Side-chain swaps in an antibody Fv against a RelE/ParE toxin

The target was a bacterial RelE/ParE family toxin from a type II toxin-antitoxin system.

Target sequence (residues cited without a prefix): MKYKILRTDKAEEQLREIIFYIADDSGDIDIALGYLDKIETAINRLQEFPESGSVPRYSILKKQGYRVVIVERHLVFYKINEADKLVIIYAIVDGRREYRNLI

Starting Fv (heavy chain H: and light chain L:, each numbered sequentially): VH: QVQLQQSGPELVRPGVSVKISCKGSGHTSKRELTHWVRQSHVKSLEWIGVIHAHYRFLNYNQRFKGKATMTVDKSSSTAYLELARLTSEDSAIYYCSRRRRHDGVPWAYWGQGTTLTVSS VL: DIMLTQSPLSLPVSLGDQASISCRSSQGLLNSDGNNNLEWYLQKPGQSPKLLIYKVSNLYSGVPDRFSGSGSGTDFILKISRVEAEDLGVYYCFQSFGLQSTFGGGTKLEIK

Predicted structure:
Amino acid sequence: MKYKILRTDKAEEQLREIIFYIADDSGDIDIALGYLDKIETAINRLQEFPESGSVPRYSILKKQGYRVVIVERHLVFYKINEADKLVIIYAIVDGRREYRNLI
Amino acid sequence: QVQLQQSGPELVRPGVSVKISCKGSGHTSKRELTHWVRQSHVKSLEWIGVIHAHYRFLNYNQRFKGKATMTVDKSSSTAYLELARLTSEDSAIYYCSRRRRHDGVPWAYWGQGTTLTVSS
Amino acid sequence: DIMLTQSPLSLPVSLGDQASISCRSSQGLLNSDGNNNLEWYLQKPGQSPKLLIYKVSNLYSGVPDRFSGSGSGTDFILKISRVEAEDLGVYYCFQSFGLQSTFGGGTKLEIK
């Protein structure tokens, strides 16, 4: 049974900003696209293993039903809609920064 | 094999807009980047910008911000370049080039070019 | 923006000569992987540019081995060991460091 992956507009924008930043910082768009592959692979794995993510560090996020996948320094926050067999990606953020207001 | 077909030549009056297409004959890769480049008699090759096939990355040469707008249509494997408020200085050949990384080796295809003539 | 300055602007040769074309960037192009994304293109009259060399020194598929590239820091060179008629045209260097890309001004390789 595979779940369908949906991404909010906010998560899509955050991903583009991460890719833009990595390209600028590394000096190479291809390095940034390689990092994109890692994030996409981790997200796509949720199609078969939607519950494989971790519990969020902050209790408020845990209470809201978020789960998290860690990809190097970035956190992918998602929720599972079991009734509709959906995984919804709500945010992709730098785990070293204050991210609670970015979700 | 990716073959790039650009839309045909354009002869237009100053002040209008034009939209140039660049169509690939195959699938779109998640690694593909489309570059837009122009070439005029006065200047050699000028880089206009780059756009990712799945919209994960987009950047313009500062000189072309406000002049050029790049978009992609993933379902048709087509990239577009729109040029606004045309003047005779925009008369040039406009090229698209698709680049994708494959094991560290660039794979560069170029379209045949689209000649734009802006009458004075 | 990173500027690329090519020299010479025009390079007249006889067939069989060795040719060298210089490209100097206004800053270093080394990315975090330790690579310089510096490429060389040839444009023949009436044709689109064609890739010859990528990452300074790697020949693109189908490019004759009489072409070679070298350089580091800000200075890069394209060499042709024995110029043939099919090599005539305008050569451009190109960089794609970070967010921006730039072409050099071009070098026209032509018969004396």

Every structure and every effect on binding described here was computed, and none was measured.

The first mutant was H:K30R + L:D33E. H:K30 only grazed target E40 and N44, while L:D33 rested against I31. The pair was predicted to strengthen binding and became the working design. H:R30 formed a salt bridge with D37 and lay against E40, and L:E33 stayed on I31. The longer reach of arginine probably suited this acidic stretch of helix, although neither swap was tested alone.

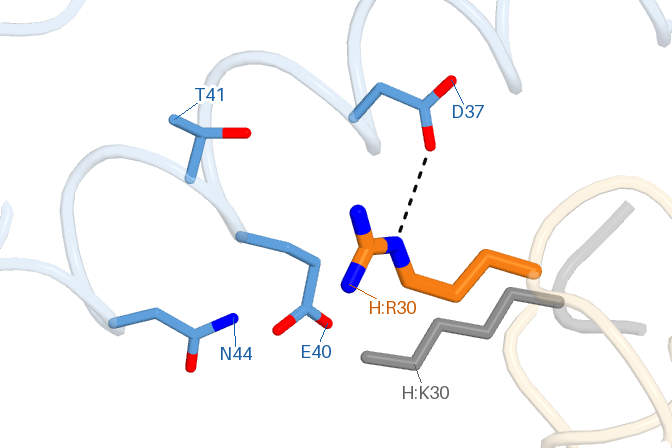
H:K30R near target D37, E40, T41 and N44, with the old side chain gray, the new one orange and target residues blue. Here and below, any dashes link polar atoms that lie close in one sampled model; the text counts only contacts that most of the models share.

Next came H:L58R + H:R101L + H:H102Q + L:N37L. H:L58 brushed F20, H:R101 formed a salt bridge with D30, H:H102 had no lasting contact, and L:N37 hydrogen-bonded to D28. This mutant ranked better and became the working design. The new leucines lay against D30 and D28 in place of the polar bonds. Elsewhere, H:R31 bonded to the D30 backbone, H:Y55 reached L15 and the R16 backbone, and H:R56 left E12, L15 and the like-charged R7. The benefit may have come from this wider resettling.

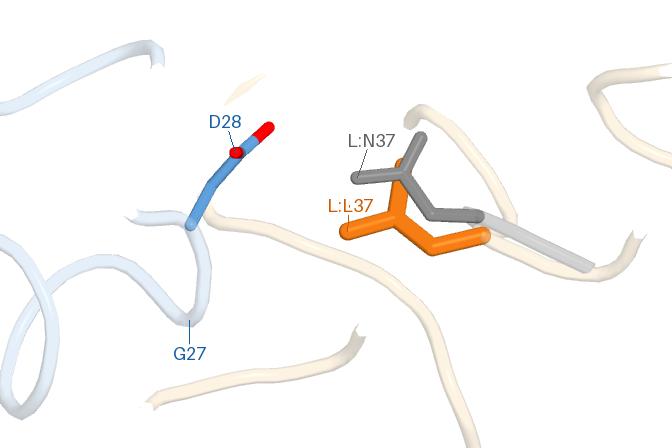
L:N37L beside target G27 and D28.

The third mutant was H:R30Q + H:R31T + H:Y55L + L:S32N. H:R30 now touched just E40, H:R31 held D37, L33 and the D30 backbone, and L:S32 paired backbones with S26. H:Y55 nestled among L15, I19, L33 and L36, hydrogen-bonding to E40 and the R16 backbone. Predicted binding was greatly reduced. H:T31 lacked the arginine's polar bonds, and H:L55 kept only I19, L36 and the R16 backbone, whereas the other swaps preserved their contacts. The losses at H:31 and H:55 were the likeliest causes.

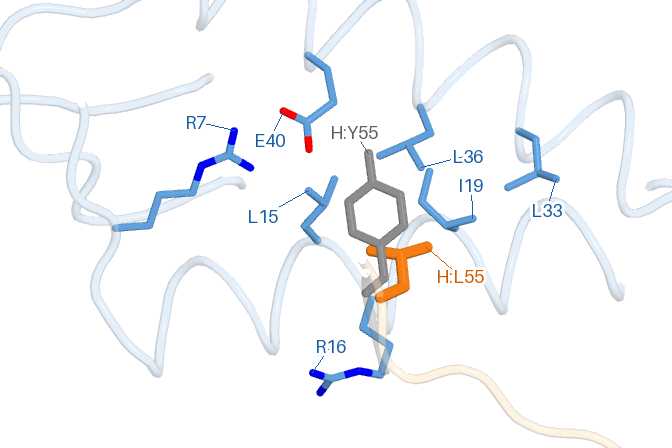
H:Y55L among target L15, R16, I19, L33, L36 and E40.

H:R31E + L:N31Y replaced the arginine paired with D37 and an asparagine that hydrogen-bonded to D28 and touched I31. It came out far behind in the prediction. The complex could not be modelled reliably, so its contacts were unknown. Glutamate might have been repelled by D37, and tyrosine might have been too bulky beside D28.

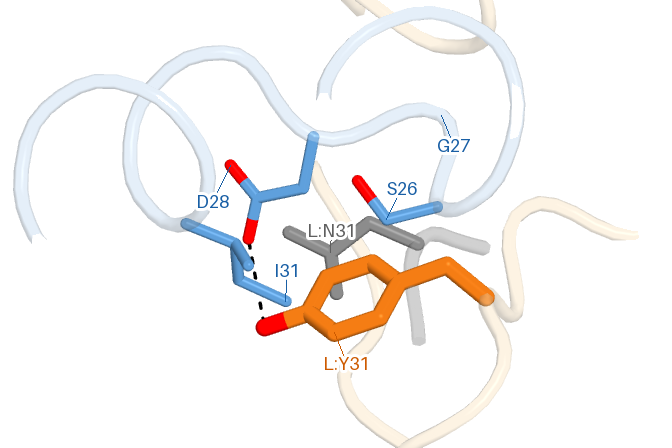
L:N31Y with target S26, G27, D28 and I31.

In H:L33Q + L:S96T, the original leucine lay against target I29 and L33, and the serine skimmed G27. The combination was predicted to weaken binding. H:Q33 gained a hydrogen bond to D30 but left I29, and H:Y55 lost its hydrogen bond to E40. An amide may have been a poor match for these nonpolar neighbors.

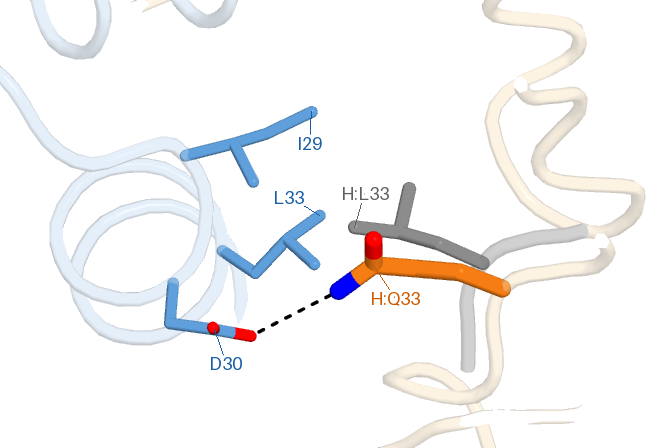
H:L33Q beside target I29, D30 and L33.

H:R30K + H:Y55Q + L:L37F + L:F97L changed the residues touching E40, the hydrophobic patch around I19, D28 and G27, respectively. It ranked far worse. H:Q55 made no lasting contact and H:K30 only glancing ones, while both light-chain positions kept their partners. H:R56 also returned to E12 and the like-charged R7. Removing the tyrosine had again accompanied a large setback, suggesting that its broad ring and hydroxyl mattered, though no mutant isolated it.

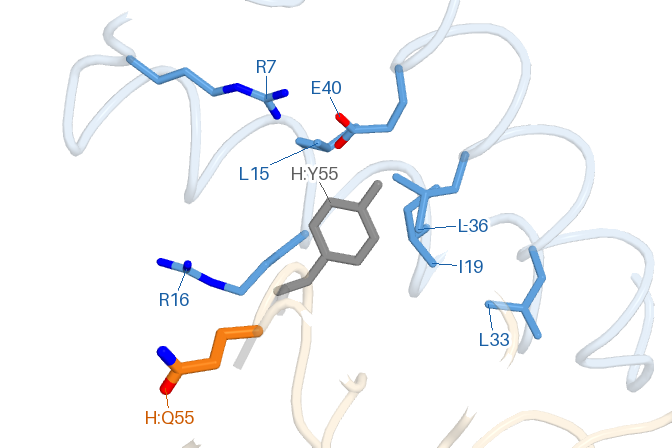
H:Y55Q with target R7, L15, R16, I19, L33, L36 and E40.

H:T28I + L:S96T altered a threonine with no stable partner and the serine at the edge of G27. Predicted binding was essentially unchanged, and the swaps were not kept. Neither new residue added contacts, although H:R30 paired with E40 and approached R7. The apparent tolerance of L:S96T pointed to H:L33Q as the earlier liability.

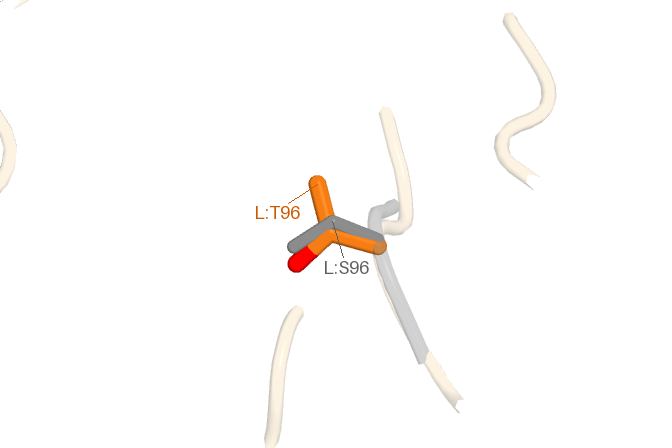
L:S96T, with no target residue close enough to draw.

H:L33T alone shortened the side chain lying against target I29 and L33. It was predicted to be harmless but was not adopted. Threonine scarcely reached either residue, so close contact here seemed dispensable. The trouble with glutamine was therefore more plausibly its long polar side chain than the absence of leucine.

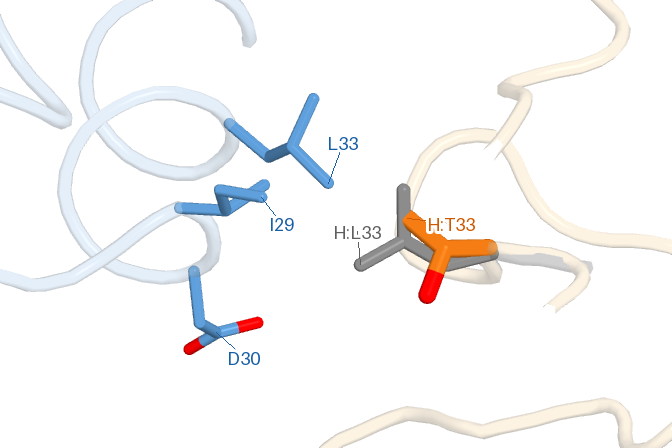
H:L33T near target I29, D30 and L33.

L:L99F enlarged a leucine seated against F20, A23 and D24 on a target helix. It was predicted to be harmful. Phenylalanine kept F20 but exchanged A23 and D24 for I29. Despite new contacts elsewhere, H:Y55 lost I19 and the R16 backbone, and H:R31 lost the D30 backbone. The larger ring apparently shifted how the whole Fv sat.

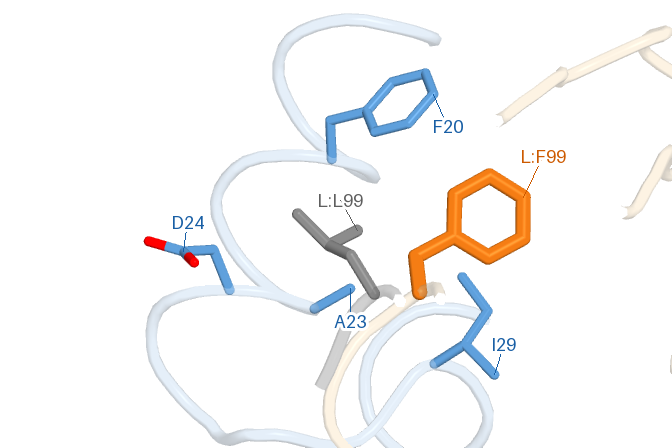
L:L99F among target F20, A23, D24 and I29.

L:L59R changed a CDR-L2 residue that had no lasting contact with the target. It ranked about the same and was left out. Arginine found no partner either, which probably explained why the added charge mattered so little.

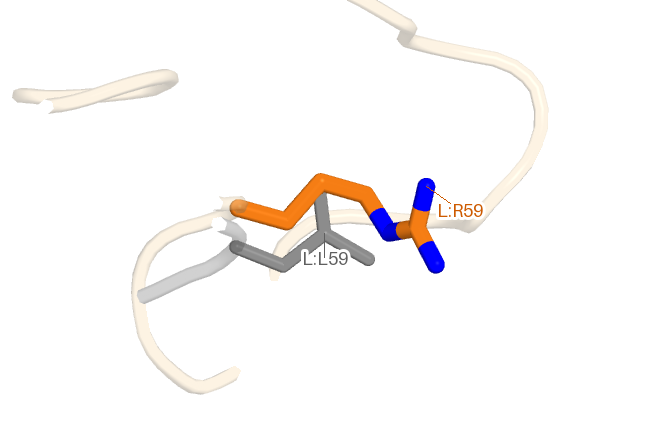
L:L59R, with no target residue within drawing range.

H:F57L replaced an aromatic ring resting on I19 and F20. Predicted binding was reduced. Leucine touched the same residues, but H:R31 lost its bond to the D30 backbone. The local contacts did not explain the result, although a ring may have covered this hydrophobic surface more fully.

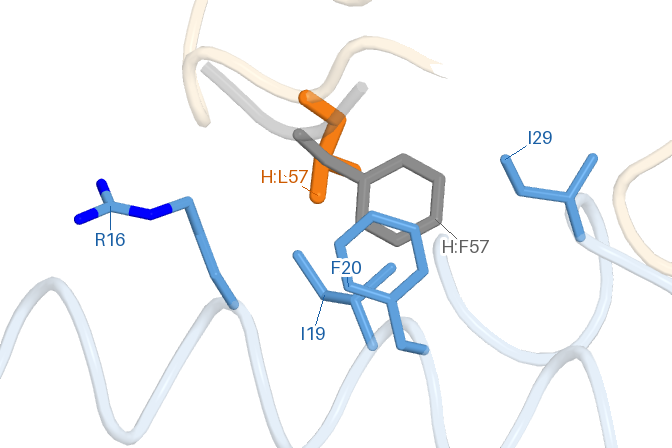
H:F57L beside target R16, I19, F20 and I29.

H:R30N + H:F57E + H:L101N + L:F97L changed that same ring together with the residues touching E40, D30 and G27. It was predicted to weaken binding greatly. H:E57 formed a salt bridge with R16, and H:N101 hydrogen-bonded to D30. However, both H:57 and H:Y55 lost I19, H:N30 made only faint contact, and the bonds from H:R31 and H:Y55 to the target backbone disappeared. The new polar bonds seemingly could not repay these losses.

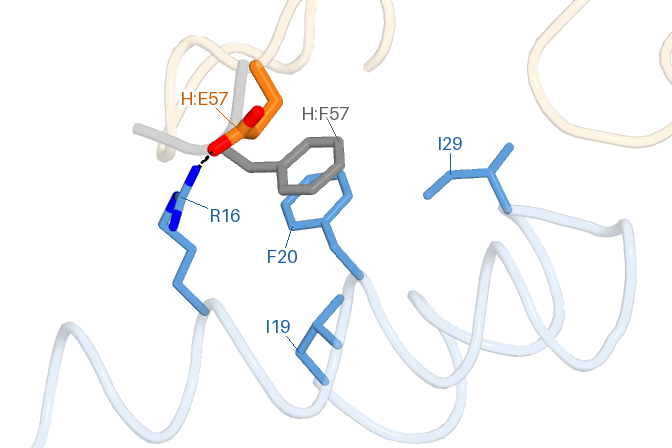
H:F57E beside target R16, I19, F20 and I29.

L:G98S added a side chain to a glycine whose backbone hydrogen-bonded to that of G27. It came out behind in the prediction. Serine kept the bond and also pressed against G27, so the contacts offered no clear cause. Glycine's small size or conformational freedom may have suited this close approach between loops.

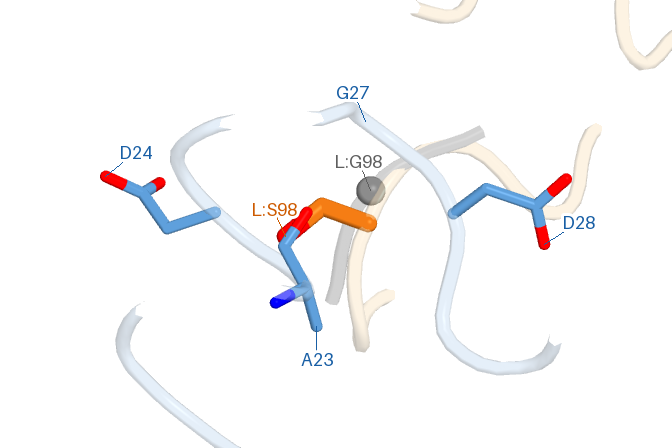
L:G98S near target A23, D24, G27 and D28.

H:R30K + L:E33D + L:V56A + L:L59R restored the starting residues at the positions touching E40 and I31, and changed two others with no stable contact. It ranked worse. H:K30 formed a salt bridge with E40 and L:D33 stayed on I31, but H:R31 lost the D30 backbone and L:N31 lost I31. This agreed with the first mutant, although an indirect effect of L:V56A could not be excluded.

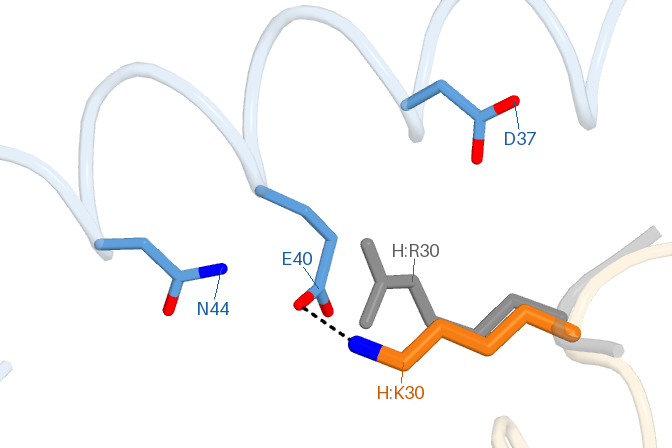
H:R30K near target D37, E40 and N44.

H:R30Y + L:S32L + L:L37I + L:S96D replaced residues that touched E40, S26, D28 and, lightly, G27. It was predicted to be very harmful. No trustworthy arrangement of the complex emerged, leaving the cause open. Removing a positive charge and adding a negative one near an acidic surface was one possibility.

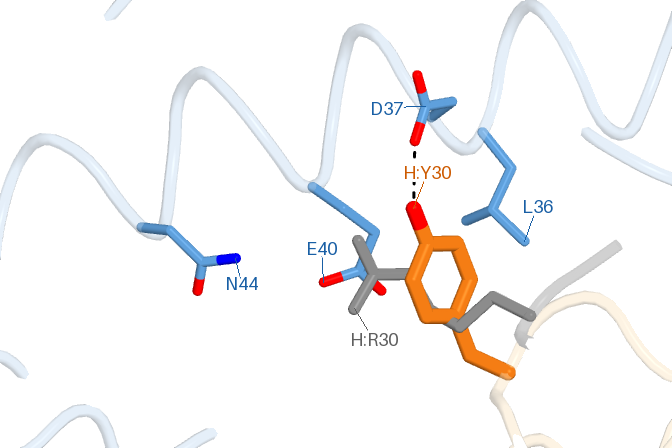
H:R30Y with target L36, D37, E40 and N44.

H:H52I replaced a histidine lying against target L33. Predicted binding was improved, and this mutant became the working design. Isoleucine kept that contact, while H:L33 withdrew from target L33 and H:F57 reached R16. A nonpolar side chain probably matched the target leucine better than the polar imidazole had.

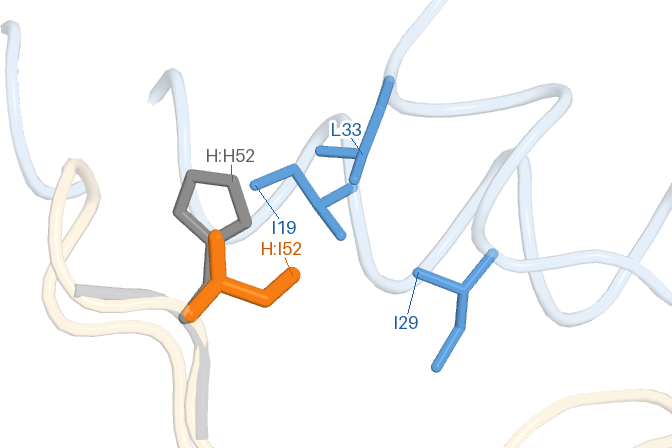
H:H52I among target I19, I29 and L33.

The best design overall carried H:K30R + H:H52I + H:L58R + H:R101L + H:H102Q + L:D33E + L:N37L. It came out far ahead of the starting Fv in the prediction, with a confidently modelled interface.

Final sequence: VH: QVQLQQSGPELVRPGVSVKISCKGSGHTSRRELTHWVRQSHVKSLEWIGVIIAHYRFRNYNQRFKGKATMTVDKSSSTAYLELARLTSEDSAIYYCSRRRLQDGVPWAYWGQGTTLTVSS VL: DIMLTQSPLSLPVSLGDQASISCRSSQGLLNSEGNNLLEWYLQKPGQSPKLLIYKVSNLYSGVPDRFSGSGSGTDFILKISRVEAEDLGVYYCFQSFGLQSTFGGGTKLEIK

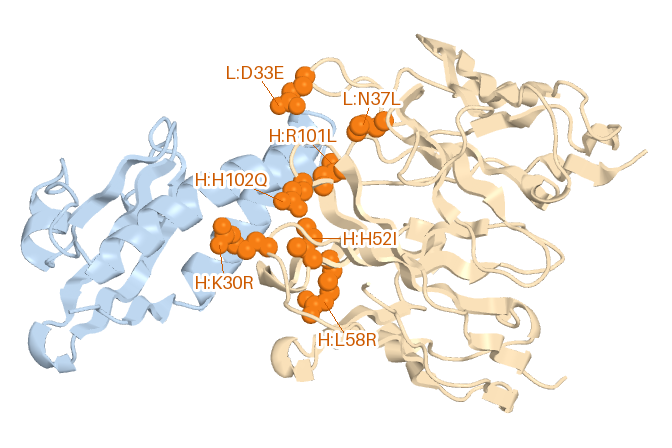
The final complex, with the target pale blue, the binder pale orange and side chains that differ from the start as orange spheres.

The predictions favored a heavy chain that covered the hydrophobic face of the target helices, with tyrosine at H:55, an aromatic ring at H:57 over I19 and F20, and isoleucine at H:52 against target L33. Along the acidic edge formed by D37 and E40, they favored arginines at H:30 and H:31. The evidence for H:30, H:31 and H:55 came only from combined swaps.

On the light chain, they favored leucine over phenylalanine at L:99 and glycine over serine at L:98. The best model gripped target residues S26 to D28 through the backbones of L:S32 and L:G98 and a hydrogen bond from L:N31, with L:E33 against I31. Target D28 and D30 accepted leucine neighbors at L:37 and H:101, and H:28 and L:59 appeared tolerant. The predictions argued against stripping the CDR-H2 aromatics, adding bulk at L:98 or L:99, bringing negative charge toward the acidic surface, or trading the central hydrophobic contacts for new polar bonds.